# Designing a minibinder for a DUF1684 domain-containing protein

Target, an Arthrobacter DUF1684 domain-containing protein: MLNSRENPSEDARKRDSWLRFRDNRNRALAVEHGWLTLTSLQWLPAEPAPLEHLTGLWSANGPASVGGHATLTATADDDLYFMETGEPAVGTFTATLGNEESLFWVRRGSIAVELAARGDRYAVRTRDNDSPVHADFEAVPVFDYNPDLVVAGMFEEYDQPQILPIGTSNPDVPGAITAVGTVSFELDGTVHRLVAEPEKLGALSLNFHDATNGDTTAGWRSVATRRPGPDGSVLIDFNRATNFPSAFTDFGTCPMPVDGNVIAAPVEAGERRAR

Starting binder: DDNIYIEEFDRLSGTRIYLVILYDGDEDRRYVIILKENSDGEFEIIDEVGGLTEDELEEYLYNDLFVFFFRYYPY

All structures and binding outcomes here are computed, not measured.

## The binder's helix and loops

Problem: Round 1 applies I21V, N38Y, N63W and P74E to the starting binder, the first parent sequence. Binder Asn63 hydrogen-bonds to target Ser17, Asn24 and Arg240, while Ile21 and Pro74 touch target Leu201 and Glu100, respectively. What happens?

Solution: The variant is predicted to bind far worse. Trp63 rests against target Phe21, Arg226 and Arg240, and the binder shifts. Trading hydrogen bonds for bulk may contribute.

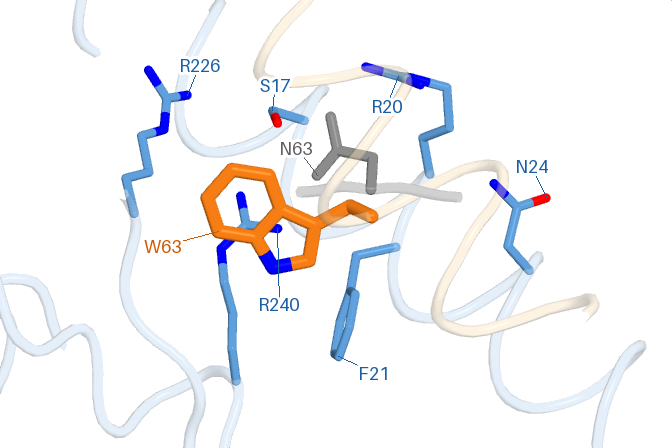
N63W near target Ser17 and Arg240, with the old side chain gray, the new one orange and target residues blue. Here and below, any dashes link polar atoms that lie close in one sampled model; a bond that most other predictions lack is treated as absent in the text.

Problem: Round 2 tries E58F and F70Y in the helix. Glu58 forms a salt bridge with target Arg226, and Phe70 sits among target Arg25, Leu29, Trp35 and Pro245. How does binding respond?

Solution: This pair is predicted to bind worse. Tyr70 adds a hydrogen bond to target Arg25, but Phe58 only leans on Arg226. The lost charge pair or a hydroxyl in greasy surroundings could be responsible.

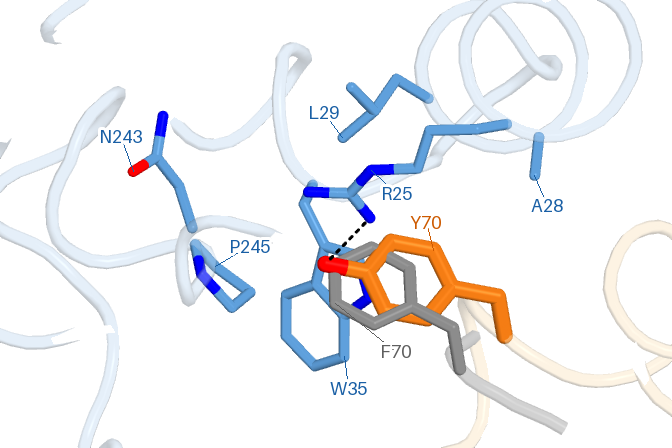
F70Y among target Arg25, Leu29, Trp35 and Pro245.

Problem: Round 3 makes the loop mutations S13T and Y73K. Binder Ser13 has no lasting contact, and Tyr73 hydrogen-bonds to target Glu199. What follows?

Solution: The design is predicted to bind better and becomes the parent sequence. Lys73 forms a salt bridge with Glu199, despite target Lys200 nearby. Since Thr13 still has no regular partner, that bridge is the likelier cause, though neither mutation is tested alone.

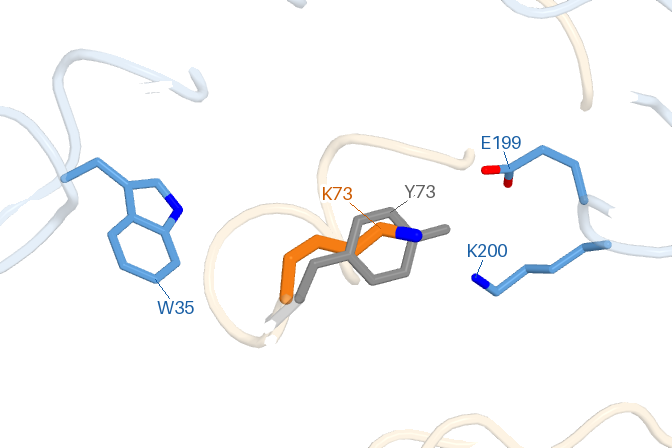
Y73K beside target Glu199 and Lys200.

Problem: Round 4 combines L12E, E58R, E59L and Y75D. Leu12 grazes target Leu103, both glutamates engage target Arg226, and terminal Tyr75 nestles among target Trp35, Phe244, Pro245, Cys254 and Pro255. What is the effect?

Solution: It is predicted to bind far worse, and the binder cannot be placed reliably. Plausibly, Asp75 suits the hydrophobic pocket poorly and Arg58 repels target Arg226.

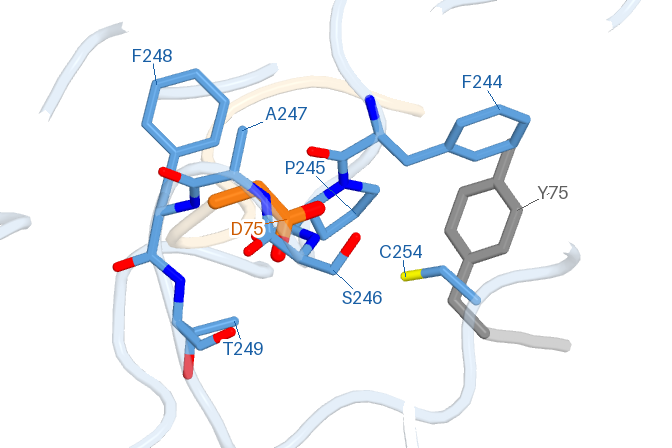
Y75D, overlaid on the parent's pose, near target Phe244, Pro245 and Cys254.

## The helix and the target's arginines

Problem: Round 5 brings D10N, E58D, N63Y and V67T. Binder Asp10 has no regular partner, Glu58 meets target Arg226, Asn63 bonds to target Ser17, Asn24 and Arg240, and Val67 touches Asn24. How does this fare?

Solution: The combination is predicted to bind far worse. Asp58 pairs with target Arg226 and Thr67 keeps Asn24, but Tyr63 merely lies against target Arg226 and Arg240. The missing hydrogen bonds are again a suspect.

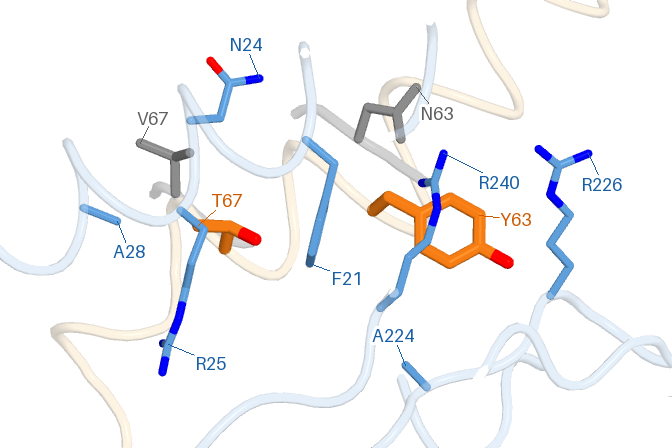
N63Y and V67T near target Asn24, Arg226 and Arg240.

Problem: Round 6 introduces D10K, S39T, L61I and N63D. Binder Asp10 and Asn63 start as before, loop residue Ser39 bonds to target Glu84, and Leu61 touches target Leu201. What results?

Solution: This variant is predicted to bind worse. Thr39 and Ile61 keep their partners, and Asp63 retains target Ser17 and Asn24 while forming a salt bridge with Arg240. The contacts do not explain the decline.

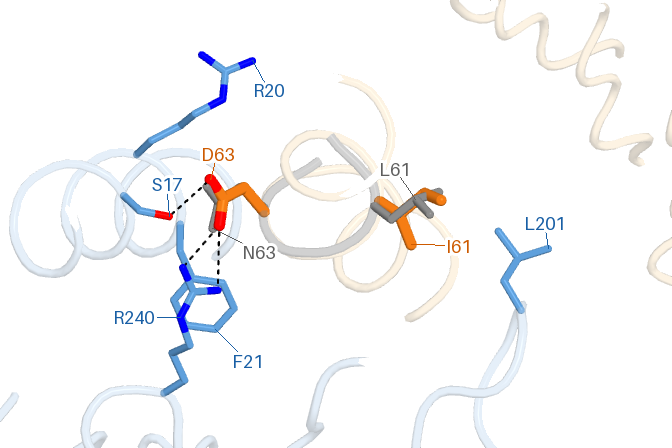
N63D and L61I with target Ser17, Leu201 and Arg240.

Problem: Round 7 tests E58Y, E59D, F66A and K73Y. Both glutamates engage target Arg226, Phe66 currently lies on target Phe21, Asn24 and Arg25, and Lys73 pairs with target Glu199. Which way does binding move?

Solution: The design is predicted to bind far worse. Asp59 pairs with target Arg240, but Ala66 makes no lasting contact and Tyr73 gives up the salt bridge. Either loss may matter.

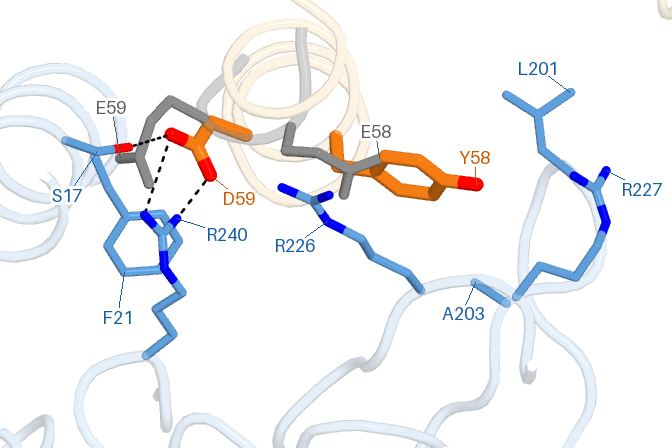
E59D and E58Y near target Ser17, Arg226 and Arg240, with the old binder overlaid on the new pose.

Problem: Round 8 pairs T13I with F66M. Binder Thr13 lacks a partner, while Phe66 rests on the target helix around Asn24. What changes?

Solution: Predicted binding stays about the same, and neither mutation is kept. Met66 holds target Phe21 and Arg25, and Ile13 reaches the target strand around Ser102. Those gains may be offset by the loss of Lys73's salt bridge.

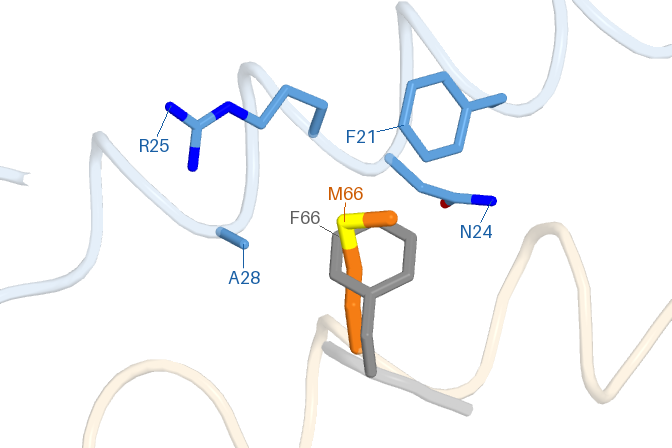
F66M against target Phe21, Asn24 and Arg25.

Problem: Round 9 makes I21V, Y62L, L65I and R71Q. Tyr62 lies against target Thr225, Arg226 and Arg240, while the other three only brush the target. What is the outcome?

Solution: Predicted to bind better, this design becomes the parent sequence. Leu62 fits against target Ala224, Thr225 and Arg226, while binder Asp55 and Glu59 pair with target Arg226 and Arg20, respectively. The smaller leucine may help the helix settle, but no mutation can be credited alone.

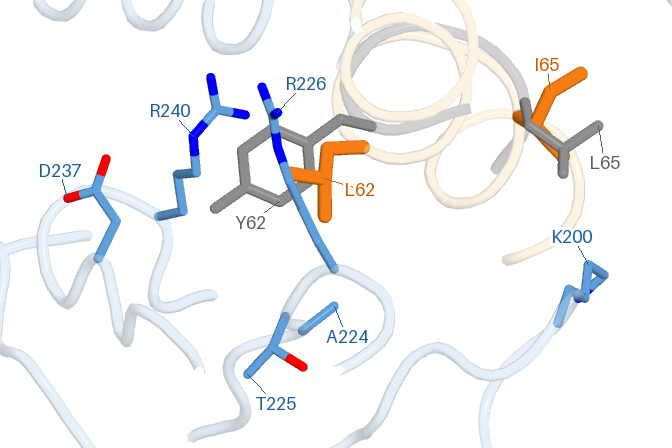
Y62L and L65I near target Lys200, Ala224, Thr225 and Arg226.

Problem: Round 10 tries E58D and F66V. Glu58 touches target Arg226, and Phe66 now covers target Glu199, Lys200, Ala203 and Ala224. How do shorter side chains fare?

Solution: The variant is predicted to bind about equally well and is not kept. Val66 reaches only target Glu199, but Asp58 gains a salt bridge to target Arg227, which perhaps compensates.

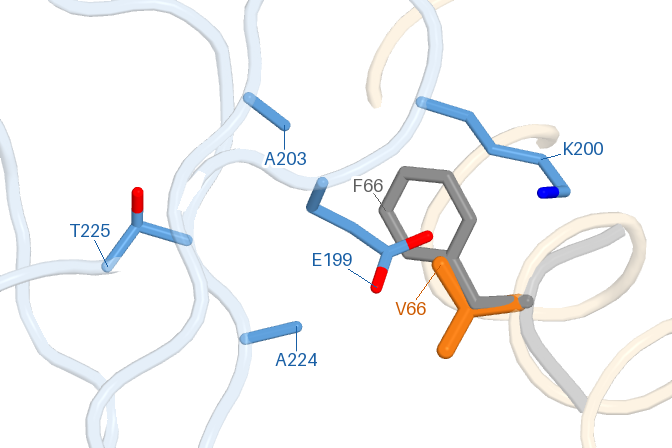
F66V beside target Glu199, Lys200 and Ala224.

## Around target Phe104 and Trp35

Problem: Round 11 combines L12P and L61I. Loop residue Leu12 contacts target Phe104, and helix residue Leu61 contacts target Leu201. What happens?

Solution: This design is predicted to bind worse. Both contacts persist and Pro12 adds a backbone hydrogen bond to Phe104, so the cause is unclear. Binder Leu62 loses some packing, and isoleucine at 61, also present in round 6, may suit the helix less.

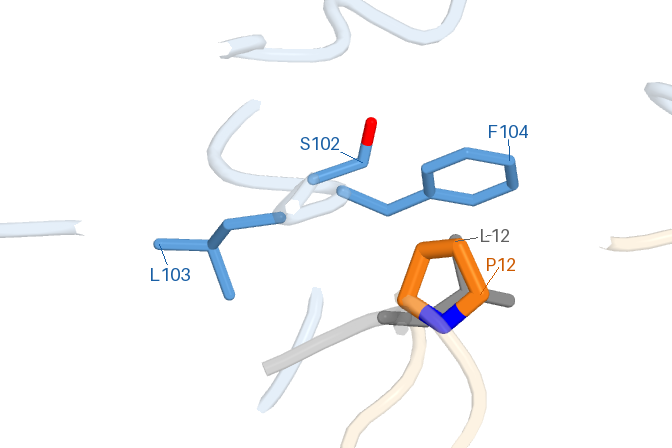
L12P beside target Ser102, Leu103 and Phe104.

Problem: Round 12 applies L62D, F69L, F70L and Y75W. Leu62 lies along target Ala224 to Arg226, Phe69 touches target Lys200, and Phe70 and Tyr75 both contact target Trp35 and Pro245. What follows?

Solution: The result is predicted to bind far worse. Asp62 trades some packing for a salt bridge to target Arg226, Leu70 keeps only its backbone bond to Trp35, and Trp75 stays in the pocket but loses a bond to target Arg118. Reduced packing at 62 and 70 is a plausible cause.

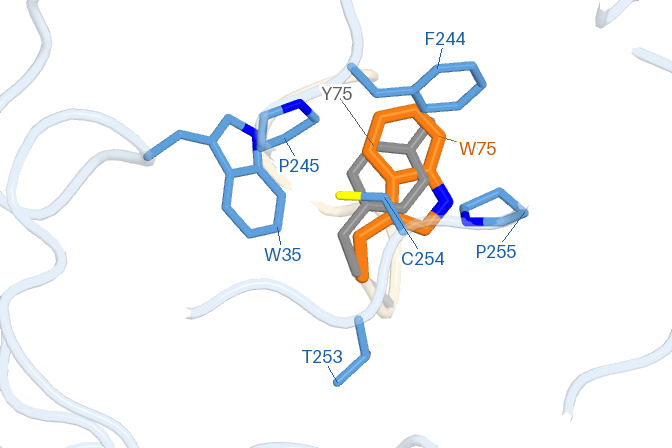
Y75W among target Trp35, Phe244 and Pro255.

Problem: Round 13 tests N63H and F70I. Asn63 bonds to target Ser17, Asn24 and Arg240, and Phe70 occupies the target patch around Leu29 and Trp35. How does binding respond?

Solution: This pair is predicted to bind far worse. His63 loses the Arg240 bond, and Ile70 keeps only its backbone bond to Trp35. Like leucine, isoleucine seems unable to fill the ring's space, although either mutation could contribute.

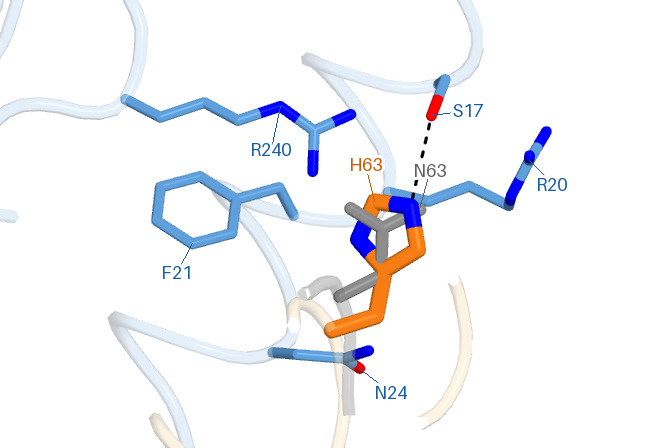
N63H near target Ser17, Asn24 and Arg240.

Problem: Round 14 brings F9D, R11L, Q71F and K73Y. Strand residue Phe9 rests on target Lys200, binder Arg11 and Gln71 make glancing contacts, and Lys73 pairs with target Glu199. What is the effect?

Solution: The variant is predicted to bind far worse. Leu11 reaches target Phe104 and Phe71 reaches target Val31, but Asp9 has no partner and Tyr73 lacks the salt bridge. These losses may outweigh the new packing.

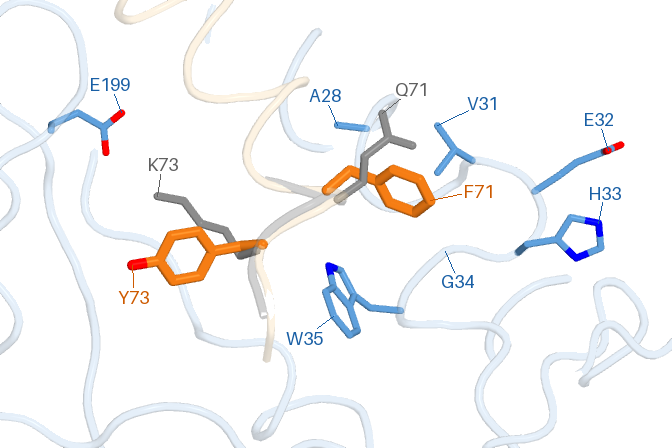
Q71F and K73Y near target Val31, Trp35 and Glu199.

## The whole interface

The best design by prediction carries S13T and Y73K from round 3, plus I21V, Y62L, L65I and R71Q from round 9.

Final binder: DDNIYIEEFDRLTGTRIYLVVLYDGDEDRRYVIILKENSDGEFEIIDEVGGLTEDELEEYLLNDIFVFFFQYKPY

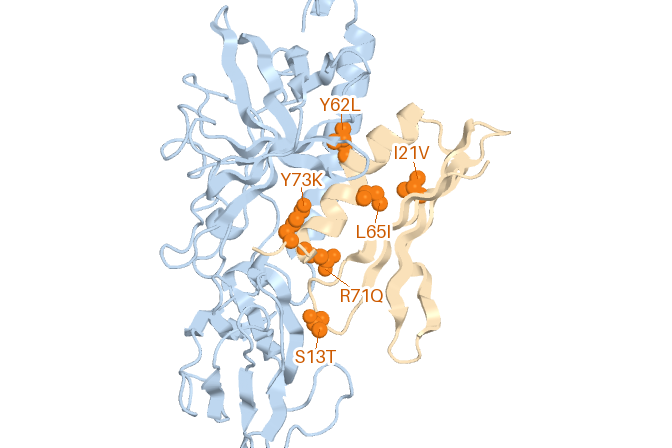
The final complex, with the target pale blue, the binder pale orange and side chains that differ from the start as orange spheres.

The predictions favor a binder with aromatic Phe70 and Tyr75 against target Trp35 and Pro245, and a small, neutral Asn63 bonding to target Ser17, Asn24 and Arg240. They also favor a compact hydrophobic residue at binder position 62, lysine at 73 opposite target Glu199, and acidic helix residues facing target Arg20 and Arg226. Binder position 66 appears more tolerant, accepting methionine or valine in the combinations tried.

The predictions argue against replacing Asn63, Phe70 or Tyr75, shrinking position 66 to alanine, putting isoleucine at 61, or placing aspartate at the packing positions 9 and 62. Because every round changes several residues, each of these preferences remains an inference.